A minibinder against a vertebrate ubiquitin-like protein

The starting design was a helical minibinder of 77 residues, lying across the strands and neighbouring loops of a vertebrate ubiquitin-like protein. No affinity experiment stands behind what follows; the structures and the binding outcomes are all predictions.

Target sequence: MTGNIPVDMINLRLILVSGKTKEFLFSPNDSAADIAKHVYDNWPMDWEEEQVSSPNIVRLIYQGRFLHGNVTLGVLKLPLGKTTVMHLVARETLPEPNSQGQRNREKTGESNCCVIL

Starting design: SLALDEAKSLADLVIRYPEEVREMIRNQARALLRMRLSRRIKRLLRRIYRAAERGDVRAMRRIARRLLRVVEREMNQ

Predicted starting complex, target first:
């Protein structure tokens, strides 16, 4: 622990499915997609077993919900100068809240392909 | 504390995705049990771990909701 987090930044502590963790600093203007790409480009050496093939399959989860790629940390009103915990999943191992496809399933009678586990 | 934040994050996930997070529960609960947490929270982490091992989704969600309440209470102390 190096002490102080910049007062205008957010320290994200990311937890993998494996239980490994790493902390990264971001600004309120960084989106979930920006964060995923940054983590992909700066993939920690001790996360080698969890390495992924592209940033597009990296997802962030906050308060049990997937963040849409365009959501910024500022919109989430995360406290500046403090640490926030999120999960990072390196593939689609968890179903996203399906605000676009799942919502339409009940109205249109879309097929049984939407079995969400 | 950081440990409380991590426990809260796990509880939130289990409530929403109990079936999908069984592996994550095993790994993260073990890591949390090594951290500085109250005896009550550690007992709930062990209980949720055992519920996940037996595939008891109803118990997993029930314990996760209780864990969340206890964690939030301790965060406010």
């Amino acid at each position: 622990m190096t002490g102080n987090i910049p007062v205008d930044m957010i320290n994200l502590r990311l937890i993998l499915v494996s239980g490994k963790t790493k902390e990264f600093l971001f600004s309120p203007n960084d989106s979930a997609a920006d964060i995923a790409k940054h983590v992909y480009d700066n993939w920690p050496m001790d996360w080698e077993e969890e390495q992924v093939s592209s940033p597009n399959i990296v997802r962030l989860i906050y308060q049990g919900r997937f963040l849409h790629g365009n959501v910024t940390l500022g919109v989430l009103k995360l406290p500046l100068g403090k640490t926030t915990v999120m999960h990072l999943v390196a593939r689609e191992t968890l179903p996203e809240p399906n605000s676009q496809g799942q919502r339409n399933r009940e109205k249109t009678g879309e097929s049984n392909c939407c079995v969400i586990l | 504390s950081l440990a409380l934040d991590e426990a809260k994050s796990l509880a939130d996930l289990v409530i929403r995705y109990p079936e999908e997070v069984r592996e994550m529960i095993r790994n993260q609960a073990r890591a949390l049990l090594r951290m500085r947490l109250s005896r009550r929270i550690k007992r709930l982490l062990r209980r949720i771990y055992r519920a996940a091992e037996r595939g008891d989704v109803r118990a997993m969600r029930r314990i996760a909701r209780r864990l969340l309440r206890v964690v939030e209470r301790e965060m406010n102390q």

Along binder helix 1, Leu2 and Glu6 rested on target Arg13, with Glu6 forming a salt bridge to it and also reaching target Ile15 and Val85. Binder Asp5 lay against target Val85, Ser9 hydrogen-bonded to target His87, and Asp12 met target Gln63. Binder Leu13 sat among target Ile61, Gly64 and His87, while Arg16 lay beside target Arg65 and Pro97.

In the following loop, binder Tyr17, Glu20 and Val21 gathered around target Leu94 and Pro95. From helix 2, Met24 covered target Val17 and His87, Asn27 hydrogen-bonded to the backbone of target Val17, and Gln28 linked target Ile15 and His87. Each round began from the best design up to that point, called the working design, and every change was to the binder.

In round 1, with p.Leu2Tyr, the binder was predicted to hold the target less firmly. The tyrosine, at the start of helix 1, kept leucine's contact with target Arg13 and added packing and a hydrogen bond to target Thr83. However, binder Glu6 stopped packing against target Arg13, so the larger ring may have disturbed a useful neighbour. Leu2 stayed.

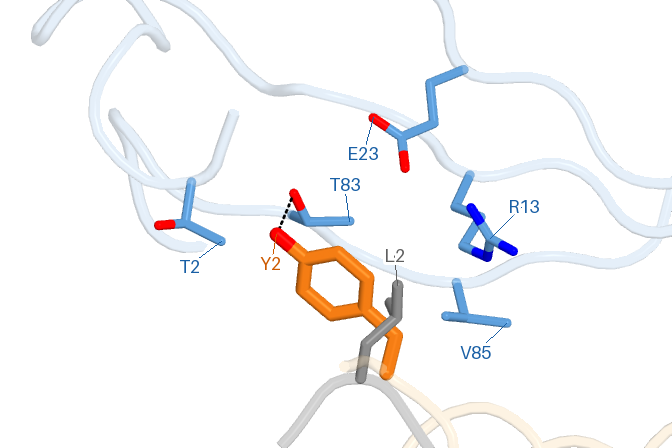
The change p.Leu2Tyr, with the old side chain in gray, the new one in orange, and target residues including Arg13, Thr83 and Val85 in blue. In every panel, a dashed line is a polar contact in that particular model; a bond that most other predictions lack is treated as absent in the text.

For p.Leu2Ser, in round 2, computed binding was lower. Serine made a hydrogen bond to target Arg13 where leucine had packed against it. Arginine has a long hydrocarbon stem, and covering it was probably worth more than a polar bond that water could also supply. The change was dropped.

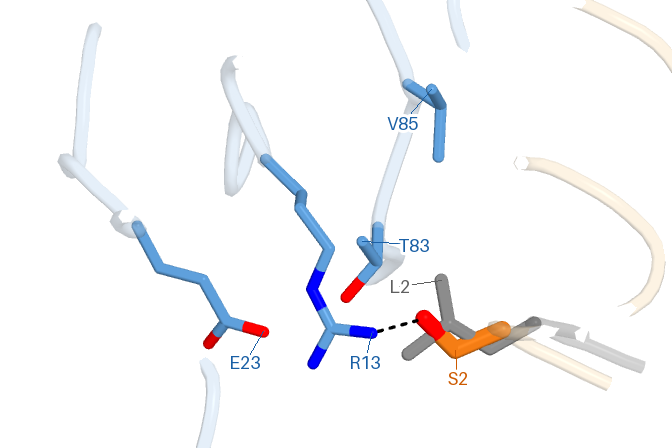
The change p.Leu2Ser near target Arg13, Thr83 and Val85.

Round 3's variant, p.Arg16Lys, was predicted to be affinity-lowering. At the end of helix 1, arginine had lain against target Arg65 and Pro97. Lysine traded those contacts for target Gly64 while remaining close to the positive charge of target Arg65. It apparently kept the repulsion without the packing that offset it, and Arg16 was retained.

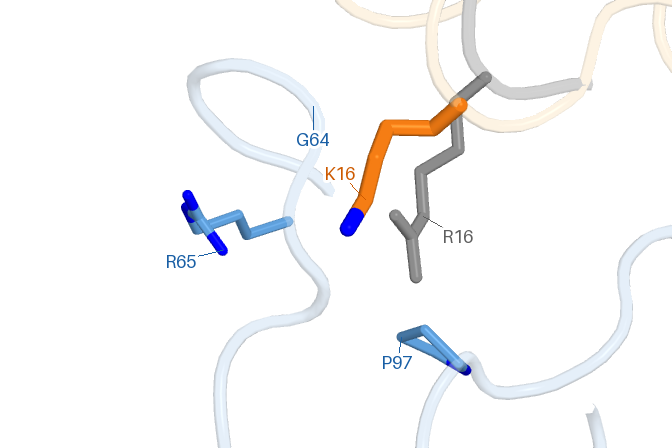
The change p.Arg16Lys with target Gly64, Arg65 and Pro97.

With p.Leu10Pro, in round 4, the modelled binder held the target far less firmly. Leu10 had only grazed target His87, yet the variant could not be placed reliably on the target. Proline lacks the backbone hydrogen that a helix needs, so it probably distorted the middle of helix 1 and displaced the contacts on either side. It was discarded.

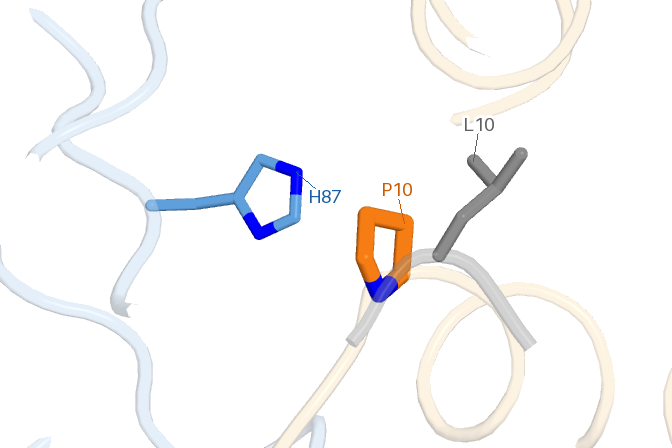
The p.Leu10Pro variant laid onto the earlier design's pose, near target His87.

For p.Arg16Asp, p.Tyr17Val and p.Glu20Phe together, in round 5, predicted binding was lower. Asp16 removed the like-charge pairing with target Arg65 but packed only against target Gly64. In the binder's loop, valine gave up tyrosine's contacts with target Leu94 and Pro95, while Phe20 covered both and reached target Phe66.

Elsewhere, binder Ser9 gained target Val85 and Met24 gained target Val89, but binder Asp5 and Glu6 left target Val85, and Ser9 lost its bond to target His87. The losses seem to have outweighed the new packing, though no single change could be blamed. None was kept.

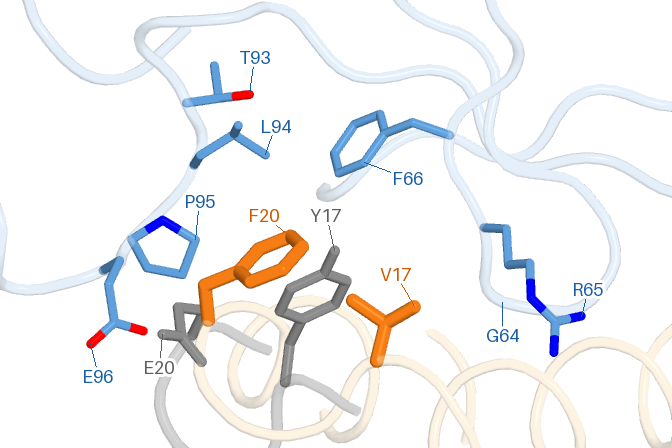
The changes p.Glu20Phe and p.Tyr17Val near target Gly64, Phe66, Leu94 and Pro95.

In round 6, p.Ser9His was computed to be strongly affinity-lowering. The small serine on helix 1 had hydrogen-bonded to target His87; with histidine there, no dependable bound arrangement emerged. The helix may pass too close to the target's strands here to admit a ring. Ser9 remained.

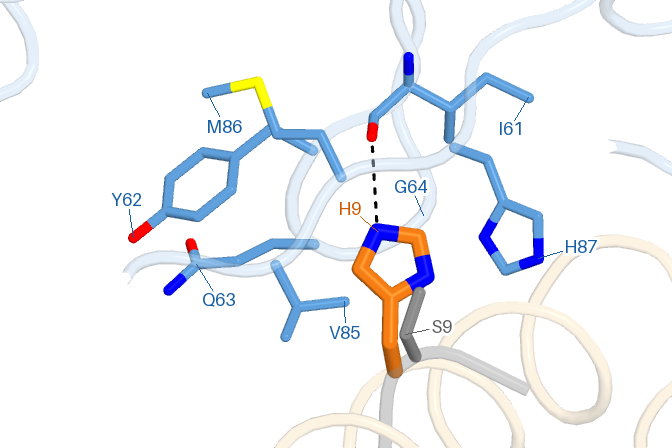
The change p.Ser9His among target Ile61, Gln63, Val85 and His87.

With p.Asp12Phe, p.Glu23Ile and p.Ala31Asn, in round 7, the binder was expected to hold the target more firmly. On helix 1, Phe12 met target Gln63 as aspartate had, but offered a broad, uncharged face. On helix 2, neither old residue had made a lasting contact. Ile23 now brushed target Val17, and the amide of Asn31 hydrogen-bonded to the backbone of target Gly19. Both the ring and the new bond were plausible contributors, but this round could not separate them. All three changes entered the working design.

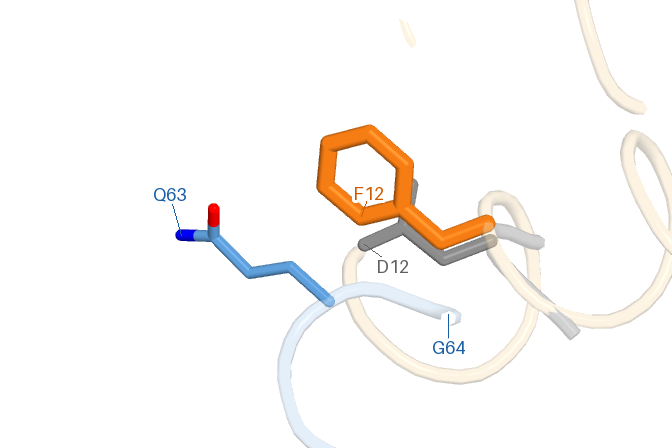
The change p.Asp12Phe beside target Gln63 and Gly64.

For p.Val14Ile, in round 8, modelled binding was lower. Neither residue at this helix 1 position made a consistent contact with the target. Binder Val21 lost target Leu94, hinting that the extra bulk nudged the loop, but the contacts did not clearly explain the result. Val14 was kept.

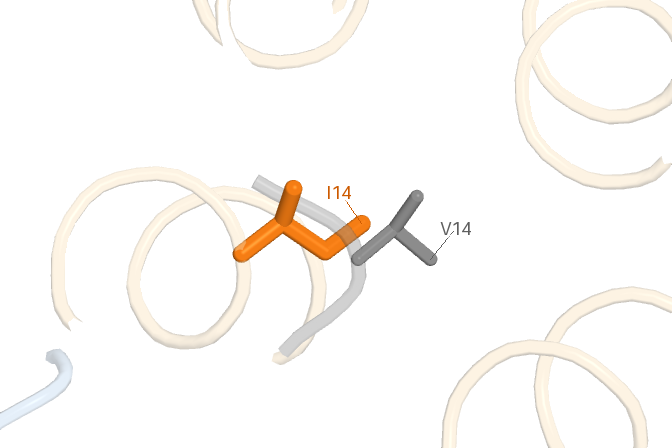
The change p.Val14Ile, with no target residue close enough to draw.

The round 9 variant, combining p.Leu2Phe, p.Leu13Arg and p.Glu20His, was predicted to lower affinity sharply. Previously Leu2 had touched target Arg13, Leu13 had covered target Ile61 and His87, and Glu20 had met target Pro95. The variant found no trustworthy position on the target. Burying a charge against a largely nonpolar patch made p.Leu13Arg a likely culprit, although it was not tested alone. The set was rejected.

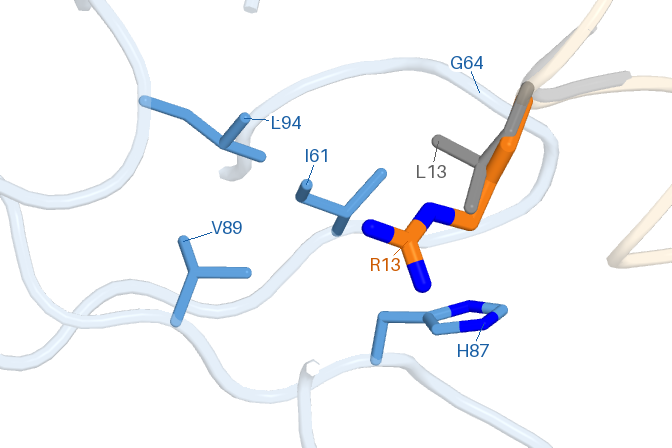
The change p.Leu13Arg, with the variant laid onto the earlier design's pose, near target Ile61, His87 and Val89.

With p.Gln28Thr, in round 10, the binder was predicted to hold the target much less firmly. Glutamine had extended from helix 2 to lie on target Ile15 and hydrogen-bond to target His87. Threonine only skimmed the isoleucine and lost the bond. It is also polar, so the likely problem was its short reach. Gln28 stayed.

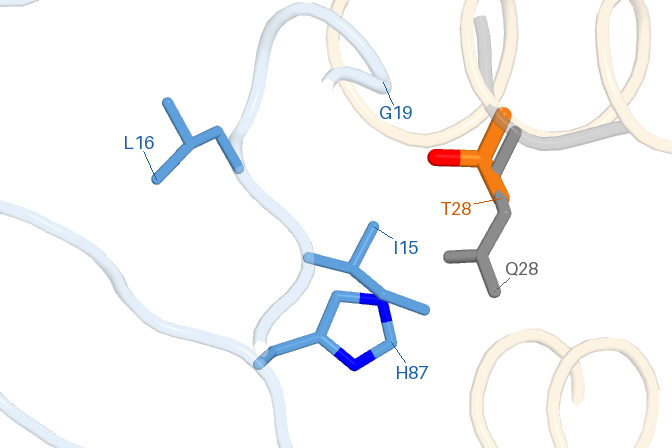
The change p.Gln28Thr with target Ile15, Leu16, Gly19 and His87.

For p.Phe12Ser, in round 11, computed binding was lower. Serine still touched target Gln63, but had much less surface to lay against it. This single change suggested that the ring was useful in its own right, and Phe12 remained in the working design.

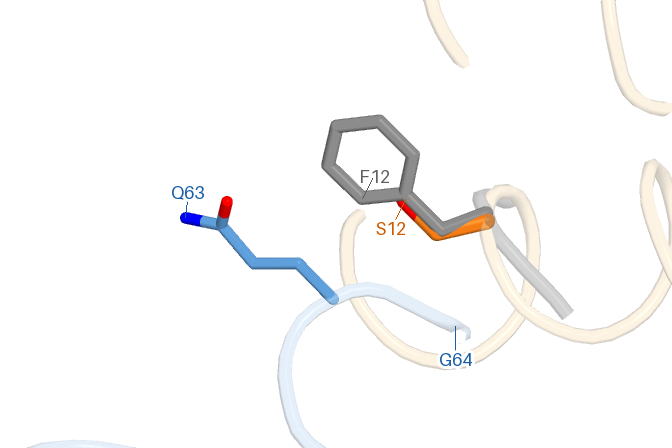
The change p.Phe12Ser beside target Gln63 and Gly64.

In round 12, p.Ile41Val was predicted to be roughly affinity-preserving. The position lay on helix 3, and neither side chain engaged the target, so trimming a carbon there presumably left the binding face alone. With no clear gain, Ile41 was retained.

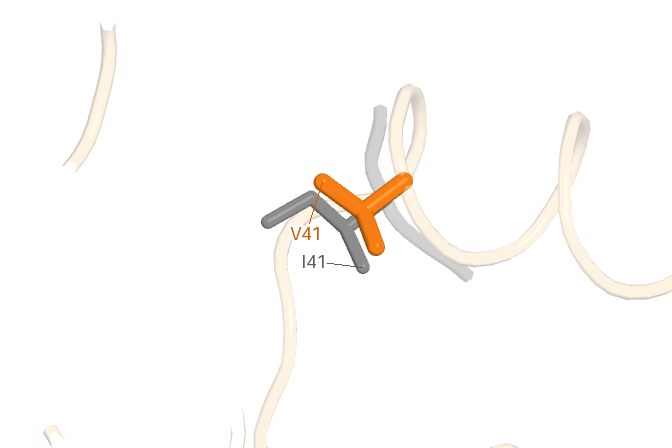
The change p.Ile41Val, with no target residue near enough to appear.

With p.Tyr17Gln, in round 13, the modelled binder held the target more firmly. In the working design, this loop tyrosine had made only glancing contact with target Gly64 and Phe66. Glutamine hydrogen-bonded to the backbone of the former and packed against the latter.

The binder also shifted. Its Arg16 gained a hydrogen bond to the backbone of target Gln63, Met24 reached target Leu16, and Ser9 exchanged its bond to target His87 for packing against target Val85, while Val21 left target Leu94. A flexible amide seemed to suit the exposed backbone of this target loop, though the repositioning may have supplied part of the gain. The change was carried forward.

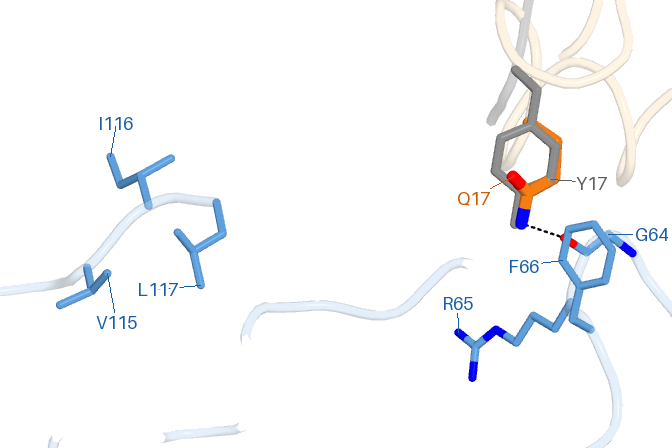
The change p.Tyr17Gln near target Gly64, Arg65 and Phe66.

For p.Met24Lys, in round 14, predicted binding was lower. Methionine on helix 2 had nestled among target Leu16, Val17, His87 and Val89. Lysine kept packing against target Val17 and His87, and hydrogen-bonded to that histidine and to the backbone of target Ile15 and Leu16. Binder Ser9 regained its bond to target His87, while binder Gln28 lost packing there. The added bonds apparently could not pay for a partly buried charge and reduced nonpolar contact. Met24 stayed.

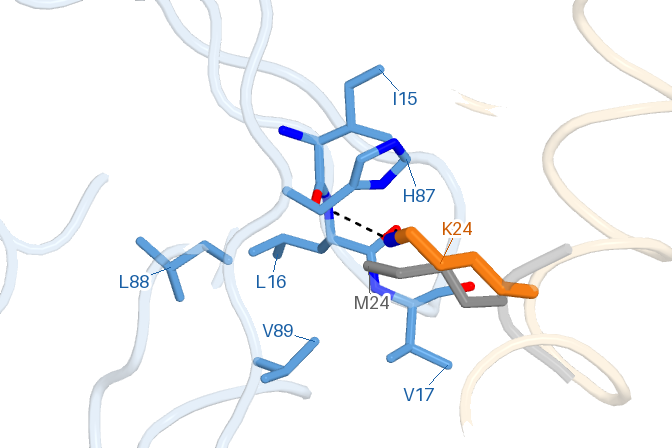
The change p.Met24Lys among target Ile15, Leu16, Val17, His87 and Val89.

Round 15 combined p.Leu13Trp, p.Arg16Thr and p.Val21Met, and the variant was computed to be strongly affinity-lowering. Leu13 had rested on target Ile61 and His87, Arg16 had run along the target loop from Gln63 to Arg65, and Val21 had just reached target Ile61. The new placement was too uncertain for contacts to be read. Tryptophan may have been too bulky and threonine too short, but their effects could not be separated. All three changes were dropped.

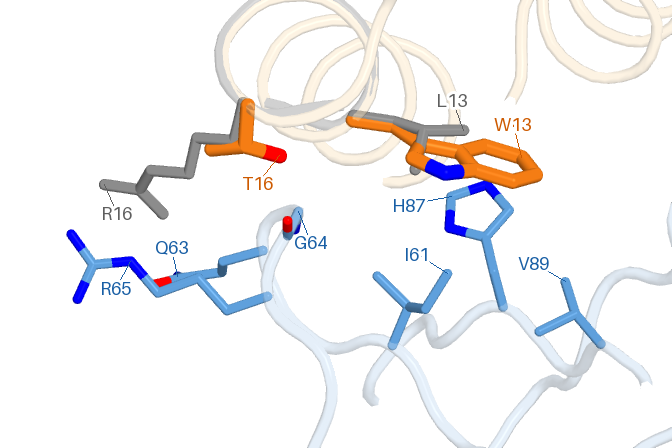
The changes p.Leu13Trp and p.Arg16Thr, with the variant laid onto the earlier design's pose, near target Ile61, Gln63, Arg65 and His87.

With p.Val21Phe, in round 16, the binder was expected to hold the target more firmly. Where valine had scarcely met target Ile61, phenylalanine reached from the loop onto target Ile61, Phe66 and Val89. Binder Leu13, Gln17 and Met24, respectively, gave up their packing against those residues. One ring seemed to cover this hydrophobic patch better than the neighbouring side chains had from its edges. Phe21 joined the working design.

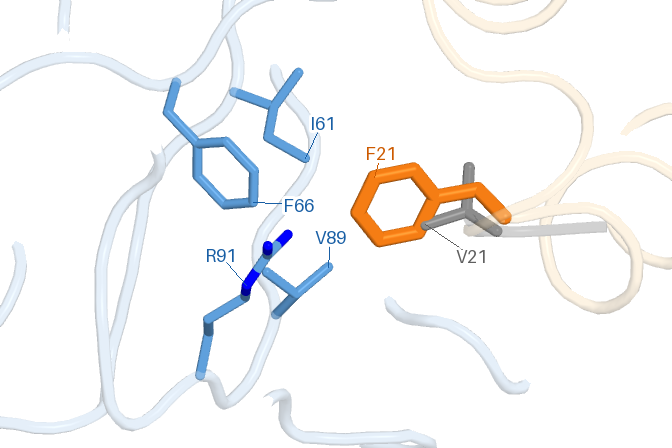
The change p.Val21Phe, with the old binder laid onto the new pose, among target Ile61, Phe66, Val89 and Arg91.

For p.Glu20Asp, p.Met24His and p.Asn31Ala, in round 17, modelled binding was lower. Glu20 by then formed a salt bridge with target Arg91, which the shorter aspartate lost, and alanine could not make Asn31's bond to the backbone of target Gly19. His24 kept methionine's contacts with target Leu16, Val17 and His87. Binder Ser9 recovered its bond to target His87, Leu13 regained target Ile61, and Gln17 regained target Phe66. The lost polar links offered a reasonable explanation, although histidine might also have carried a cost. The working design was unchanged.

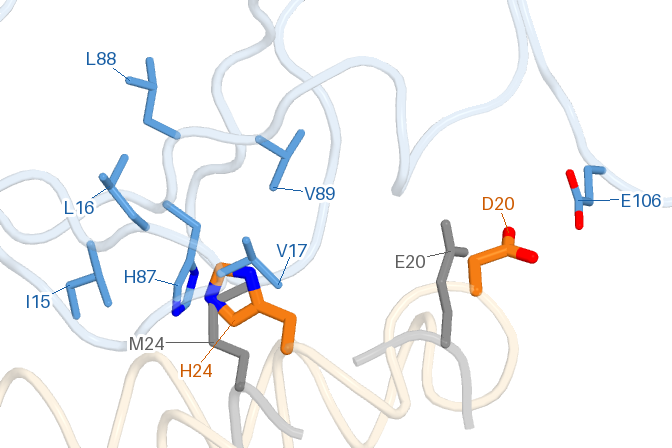
The changes p.Met24His and p.Glu20Asp with target Leu16, Val17, His87 and Val89.

In round 18, p.Leu13Asn was predicted to lower affinity greatly. Leucine had lain against target His87, whereas asparagine hydrogen-bonded to the backbone of target Gly64. Contacts moved across the interface: binder Phe21 exchanged target Val89 for Gly64, Met24 exchanged target Leu16 for Ile61, Gln28 gained packing against target His87, and Glu6 lost packing against target Arg13. A polar group in this central position probably unsettled the nonpolar fit around it. Leu13 was kept.

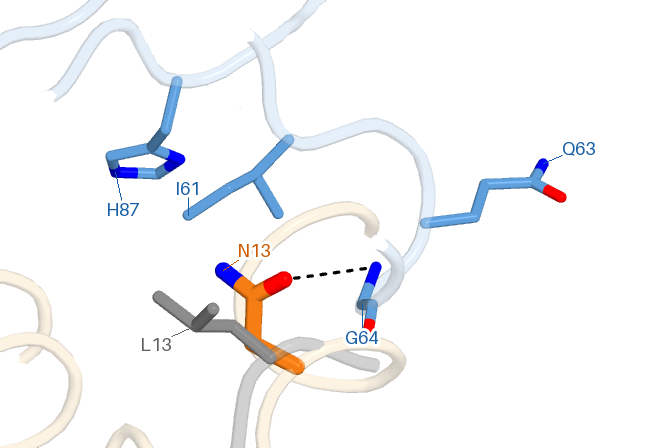
The change p.Leu13Asn among target Ile61, Gln63, Gly64 and His87.

The best design overall was that of round 16, carrying p.Asp12Phe, p.Tyr17Gln, p.Val21Phe, p.Glu23Ile and p.Ala31Asn. It was predicted to bind far better than the starting design, and its interface was modelled with confidence.

Final design: SLALDEAKSLAFLVIRQPEEFRIMIRNQARNLLRMRLSRRIKRLLRRIYRAAERGDVRAMRRIARRLLRVVEREMNQ

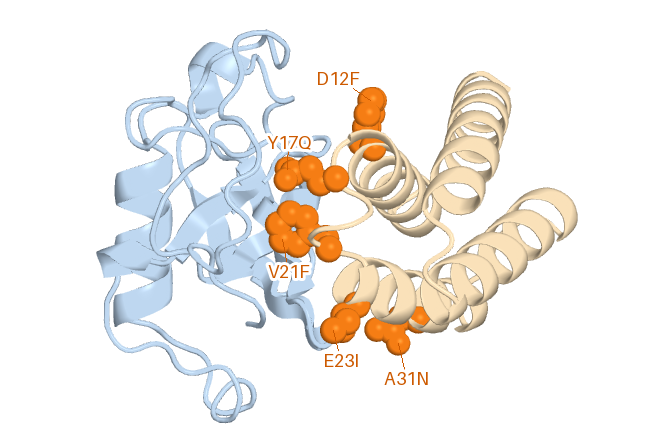
The whole final complex, with the target in pale blue, the binder in pale orange, and the side chains that differ from the start as orange spheres.

The predictions favored a nonpolar centre over the target's strands: binder Leu13 on target His87, Met24 across target Leu16, Val17 and His87, and an aromatic Phe21 on target Ile61, Phe66 and Val89. Around it they favored amides with enough reach, notably binder Gln28 to target His87 and Gln17 to the backbone of target Gly64. Binder Asn27 and Asn31 also bonded to target backbone, and Glu6 and Glu20 paired with target Arg13 and Arg91, though none of these was tested alone. At the edges, the preferred side chains offered packing surface: Leu2 on target Arg13, Phe12 on target Gln63, and Arg16 along target Arg65 despite their shared charge.

On the binder, the predictions argued against proline within helix 1, a bulky ring at position 9, polar or charged replacements at 13 and 24, and a shortened side chain at 28. New hydrogen bonds at positions 2, 13 and 24 all came with weaker predicted binding, so the modelled target seemed to favor polar bonds that surrounded a well-fitted nonpolar centre and left its packing secure.